Editing an antibody Fv against the UPF0251 protein FF125_09160

The starting design was an antibody Fv that sat, mainly through its VL loops, against a helical patch and neighbouring loops of the UPF0251 protein FF125_09160 from Bacteroidota. All structures and outcomes here were computed, and none was measured. Numbering is sequential along each chain.

Target sequence, possibly a single domain: MARPEKNRKILQPPIMKGFKPYGIPRCKLKTVQLTLEEYESIRLVNYKMLQQKEAAVLMEISRPTLTRIYNKALKTITKAFVEGKAIEIEGGNYELDKEWYRCKNCNNLVEGEKDKVMCTSKDKFCSREHKI

Starting design: VH: QVQLTESGPGLVAPSQSLSITCTVSGFSLTDFHVHWVRQPPGKGLEWLVVIEWDGDTSYNSALKSRLSISKDNSKSQVFLKMNSLQTDDTAMYYCARSQPMMYWGQGTTLTVSS VL: DIELTQSPATLSVTPGDSVSLSCRASQSVYGDLHWYQQKSHESPRLLIKYVILRESGIPSRFSGSGSGTDFTLSINSVETEDFGMYFCQQDFTPPYTFGGGTKLEIK

Here is the predicted structure of the unmutated complex.
């Protein structure tokens, strides 16, 4: 019986859905999956320079669980980089605090229950057309 | 053992330029970001600029035309320059290491006065 | 630029009281919200990073909460050493703005 996975808290959704390599024809392009919690672990540990124990607190998981997710994320990214595969950021066992939308103009994340937010790239409020 | 120390001219006449140095120890400038923040007497904190581990920079938009930041990784020094000083540039100037700003220098006072 | 509005501007309390300091952002900063304490004639001191992560050496009576645009610093049972200025800061997008501050003072 497979062990149940705990939901992992994600502080920020990814800006994009993934990456594609240059120089690989579309008909030959293969894909690896990077889950949302795997993406988040890399963002917190490498981009935000947090210790793994601190990232685990923010993701509401144990430090050993964070380490497993993080190491798998590194393997997945490395495989894509070396083998020339696309990375699709999707799936996994995660939760977001609230509904979030991505503004189509400034790419800003907008909380669905809050008042309108002024767009940083347009003289108007952020779009709520793209739900995360 | 992480330390940041600001040094600057103290007193500068209006319309002149400021040059302040942040000297760091206990870490490499190729691994961490360094910010400049100022605080006018009796007022709040104003973020000025960051230089990142890779040399990328971002500036306070209101001050961007007058500010520049650079660093010398081998000397462990970060340099802040500000042109066209006015009396309202009088403040305590801090450098700090992010992310976020956990380590701060003691600050150096700049007074802009005739 | 993201504006951070702190309230109240001044909070007068007696040691032992519990207080909450508010920081509201003009747009979402997600979890990139940090709290600093500054005592008279000192450099700022990081208290809480990423909304909830208490920095090493910070007493457990300090806690942070919130998300998106609304954030709170809570101090349970204020001690005399806690009086001073409190600033929130976002580092989601440049410029990495500070709030105007809340002064915590003895009544």

VL Y50, I52 and L53 gathered around target L58, with Y50 also reaching target K48 and L50, and L53 reaching target E54 and V57. Salt bridges joined VL D32 to target K48 and VL K49 to target E54, although VL E55 also lay near that acid. VL Y30 rested against target Q12 and W100, and VL F92 against Q12.

VH Q99K + VL F92H left the binder, as predicted, about as sticky toward the target as before. The glutamine had grazed target Y47 and K48, whereas the lysine lay against K48, and the histidine loosened the contact with target Q12. VL S28 gained a hydrogen bond to target E111. Gains and losses may have cancelled, and the start remained the running best.

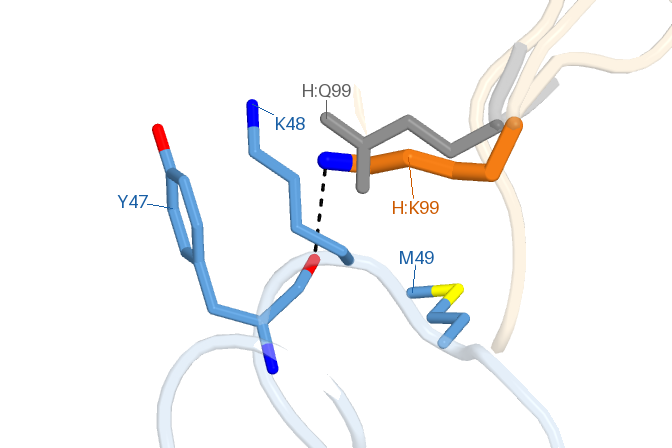
VH Q99K beside target Y47, K48 and M49, with the old side chain gray, the new one orange and target residues blue. In every panel, a dashed line is a polar contact in that particular model; the text follows the consensus of the predictions, so the two can differ.

In the VL Y30E + K49R variant, predicted recognition of the target was much poorer. No reliable binding position emerged. Glutamate removed the ring that had met target Q12 and W100, while arginine kept the charge but altered the shape of the partner to target E54. Either could have been responsible.

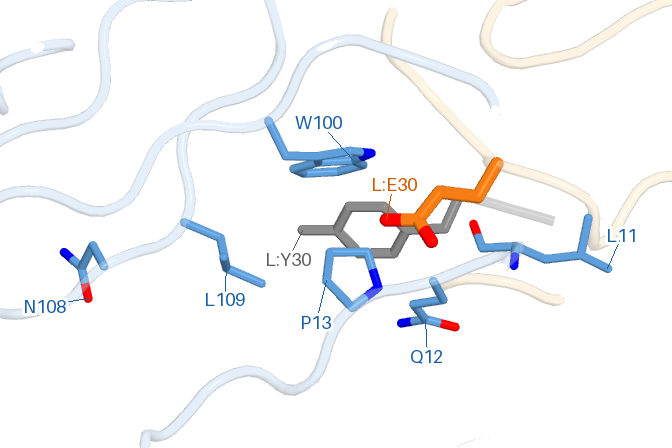
VL Y30E with target L11, Q12, P13 and W100.

For predicted binding, VL G31A + Y50W was roughly neutral. Alanine brushed target L11, where glycine had made no steady contact. Tryptophan kept the tyrosine's contacts and added target L11 and L44, and VL Y30 reached target E111. The site apparently had room for a larger ring without rewarding it, and neither edit was kept.

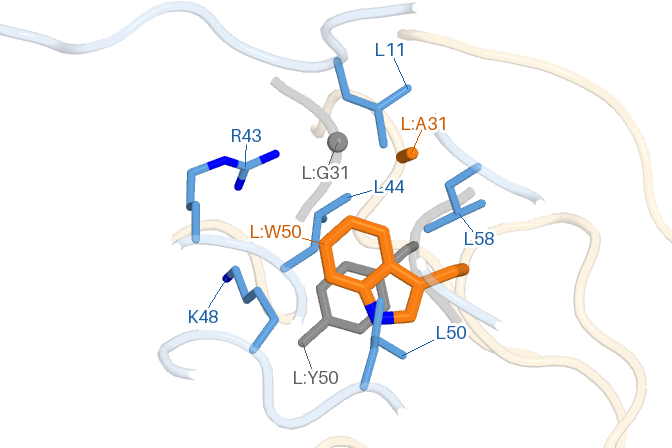
VL G31A and Y50W with target L11, L44, K48, L50 and L58.

VH D31R + VL I52G rendered the binder less sticky in the prediction. VH position 31 only skimmed target M49 with either residue, but glycine gave up the isoleucine's contact with target L58. Losing that hydrophobic cover seemed the likelier cause.

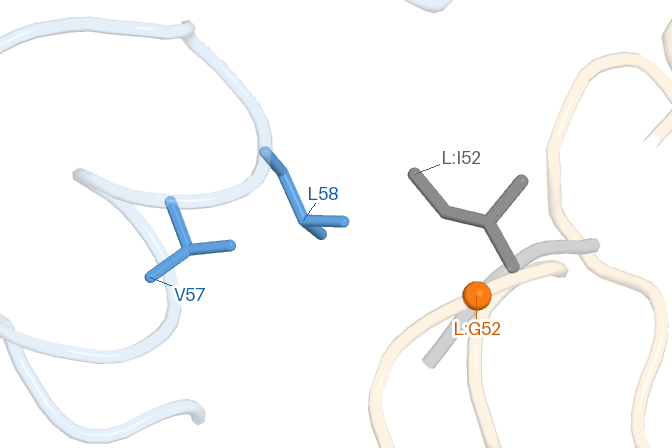
VL I52G with target V57 and L58.

In the VL D32R + Y50T variant, computed recognition fell sharply. The binder could not be placed with confidence. Arginine put a positive charge where aspartate had paired with target K48, and threonine was probably too short to replace a ring spanning target K48, L50 and L58.

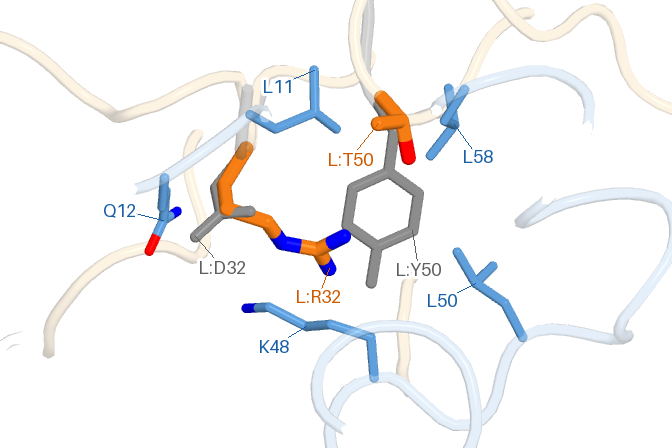
VL D32R and Y50T, laid onto the earlier design's pose, with target K48, L50 and L58.

For binding to the target, VH F32Y + VL S28Q was predicted to be beneficial. Tyrosine settled against target M49, which phenylalanine had hardly reached. Glutamine extended lightly to target K98 and E111, where serine had lacked steady contact, and VL Y30 gained a backbone hydrogen bond to target Q12. The credit could not be divided, and both edits entered the running best.

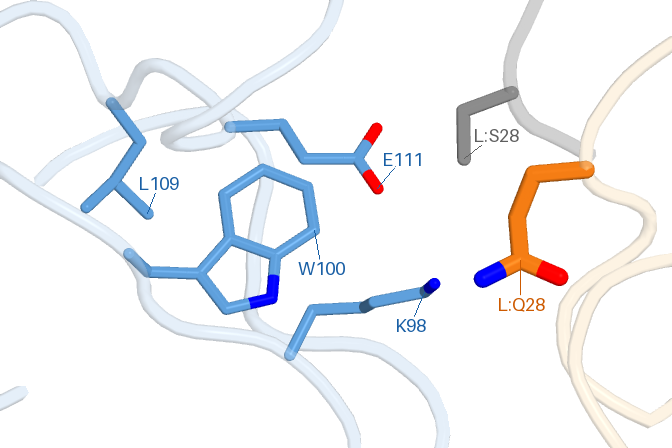
VL S28Q with target K98, W100, L109 and E111.

VH H33N + Q99K made the modelled binder less sticky. Neither residue at VH position 33 engaged the target steadily. The lysine brought its charge close to target K48, and VL Q28 gained a hydrogen bond to target E111. Repulsion may have contributed, but the same lysine had appeared in a neutral variant, so an indirect effect of H33N was also possible.

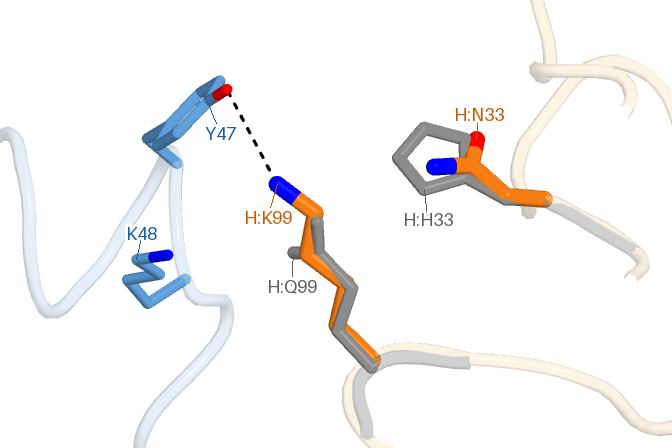
VH H33N and Q99K with target Y47 and K48, the old binder laid onto the new pose.

In the VL D32N + L53V variant, recognition was predicted to be far poorer. Asparagine kept a hydrogen bond to target Q12 but reduced the salt bridge with target K48 to a hydrogen bond. The shorter valine lost target V57, and VL Y30 lost its backbone bond to Q12. These conservative edits suggested that charge, reach or both mattered here.

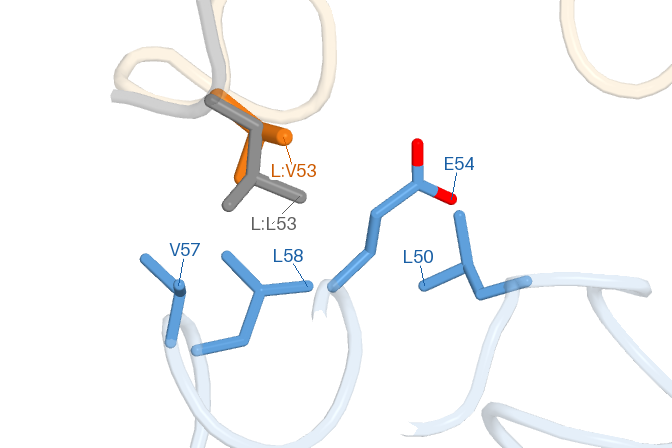
VL L53V with target L50, E54, V57 and L58.

For computed binding, VH D54N + Q99P was beneficial. VH position 54 stayed clear of the target, while proline fitted against target K48 and M49, replacing the glutamine's glancing contacts. Its rigid, uncharged ring plausibly suited their aliphatic portions, though the edit was not tested alone. VL Y30 lost a hydrogen bond to target E111. This variant became the running best.

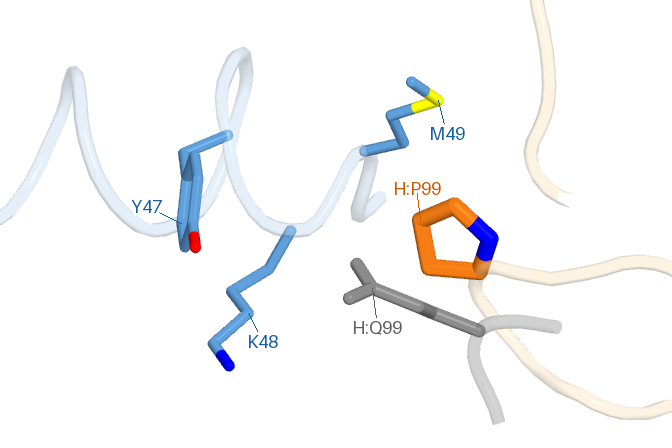
VH Q99P with target Y47, K48 and M49.

VH P99L + VL L53P rendered the binder far less sticky in the model. No dependable arrangement was found. The pair removed both the proline against target K48 and M49 and the leucine that by now touched target L50, E54, V57 and L58. The new proline may also have distorted CDR-L2.

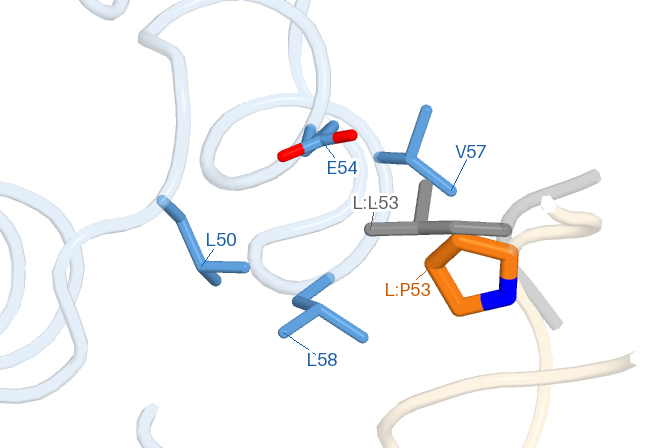
VL L53P with target L50, E54, V57 and L58.

In the VH D31Y + VL G31Y variant, predicted recognition was better. The VH tyrosine, like the aspartate, only grazed target M49. The VL tyrosine turned an idle position into one lying against target K9, L11 and D97, with hydrogen bonds to K9 and D97. VL Y30 also reached target P13, and VL S67 bonded to D97. A ring bearing a hydroxyl suits such a mixed surface and probably supplied the gain. Both edits were carried forward.

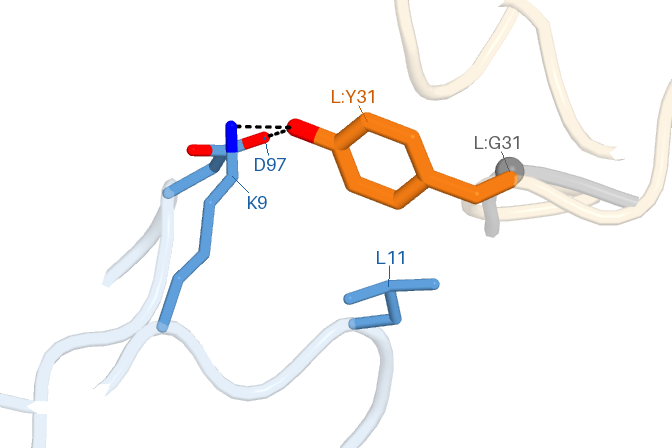
VL G31Y with target K9, L11 and D97.

For predicted binding, VL D32G + L53K was severely detrimental. The complex had no trustworthy pose. Glycine removed the acid paired with target K48, and lysine introduced a charge where leucine had covered a largely hydrophobic patch.

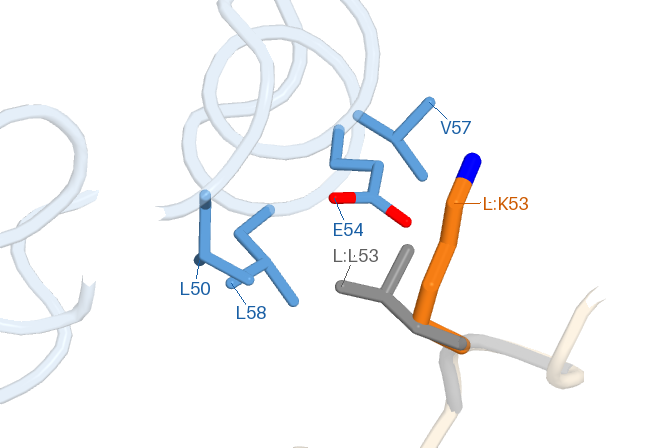
VL L53K, laid onto the earlier design's pose, with target L50, E54, V57 and L58.

VL Y31W + L53Y was computed to make the binder much less sticky. Tryptophan still lay against target K9, L11 and D97 but lost the hydrogen bonds. The tyrosine at VL position 53 lost the leucine's contact with target L50. Added bulk apparently did not make up for either loss.

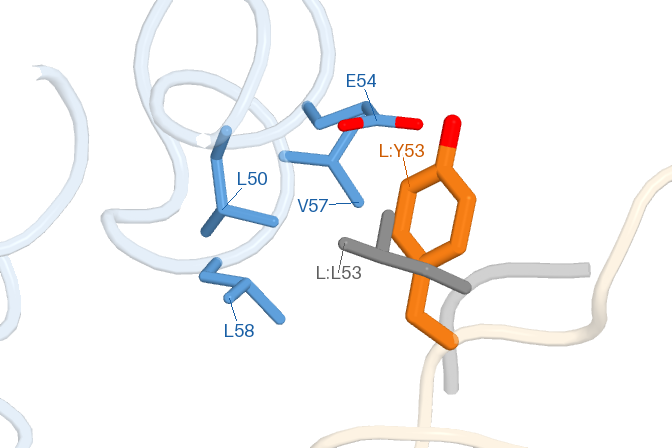
VL L53Y with target L50, E54, V57 and L58.

In the VL Y50N + L53F variant, modelled recognition was far poorer. Asparagine retained only a faint contact with target L50, and phenylalanine lost that residue. VH P99 parted from target K48, VL Y30 from target P13, and VL Y31 lost its bond to target D97 while gaining target L58. Such scattered changes suggested that the interface had shifted.

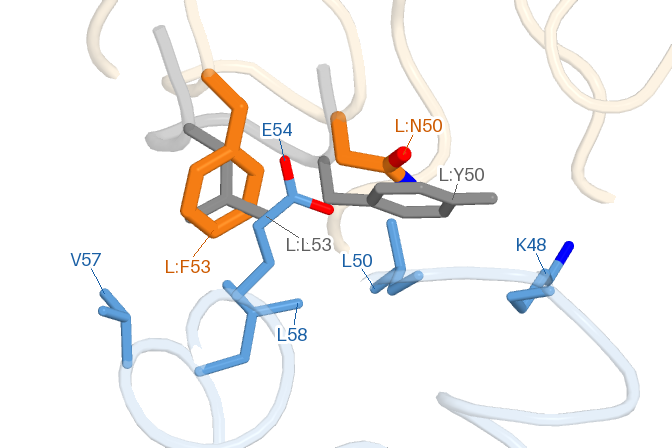
VL Y50N and L53F with target K48, L50, E54, V57 and L58.

For binding, VH Y31R + VL Y50F was predicted to be about neutral. VH position 31 again only brushed target M49, and phenylalanine preserved the contacts with target K48, L50 and L58, implying that the hydroxyl was dispensable. The running best stood.

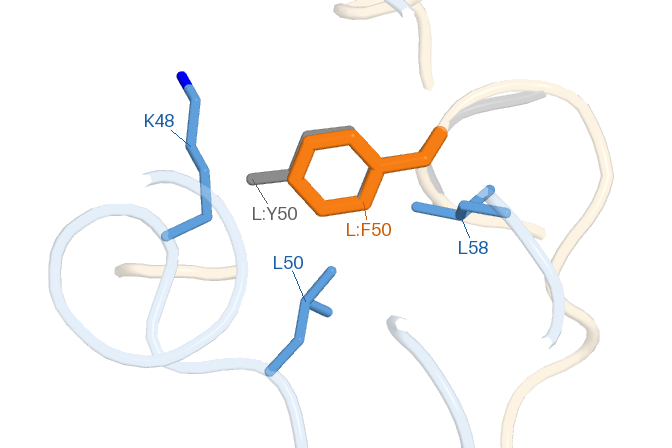
VL Y50F with target K48, L50 and L58.

The overall best carried VH D31Y + F32Y + D54N + Q99P and VL S28Q + G31Y. Its predicted binding was far better than the start's, with a confidently modelled interface.

Final design: VH: QVQLTESGPGLVAPSQSLSITCTVSGFSLTYYHVHWVRQPPGKGLEWLVVIEWNGDTSYNSALKSRLSISKDNSKSQVFLKMNSLQTDDTAMYYCARSPPMMYWGQGTTLTVSS VL: DIELTQSPATLSVTPGDSVSLSCRASQQVYYDLHWYQQKSHESPRLLIKYVILRESGIPSRFSGSGSGTDFTLSINSVETEDFGMYFCQQDFTPPYTFGGGTKLEIK

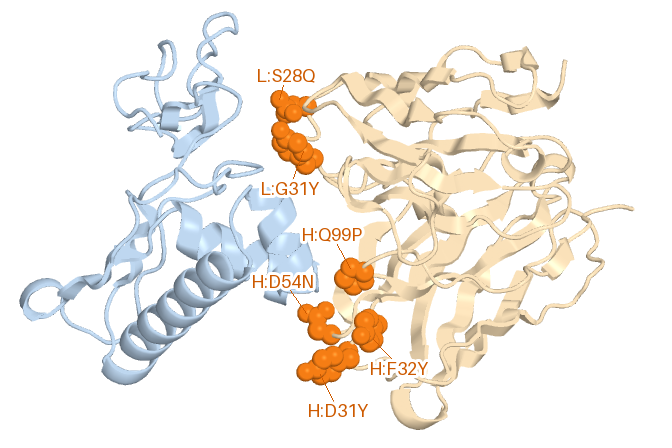
The final complex, with the target pale blue, the binder pale orange and side chains differing from the start as orange spheres.

Because edits came in pairs, single-position preferences remained inferences. The predictions favored covering target L50, V57 and L58 with an aromatic ring at VL 50, isoleucine at VL 52 and leucine at VL 53, flanked by VL D32 against target K48 and VL K49 against target E54. They also favored VL Y30 against target Q12, P13 and W100, a hydrogen-bonding tyrosine at VL 31 for target K9 and D97, and VH Y32 and P99 by target M49. VH 31 appeared tolerant. The changes to avoid were small polar residues at VL 50, loss of the VL 30 ring or VL 52 side chain, and any tested replacement of VL D32 or L53, each of which came with a large predicted loss.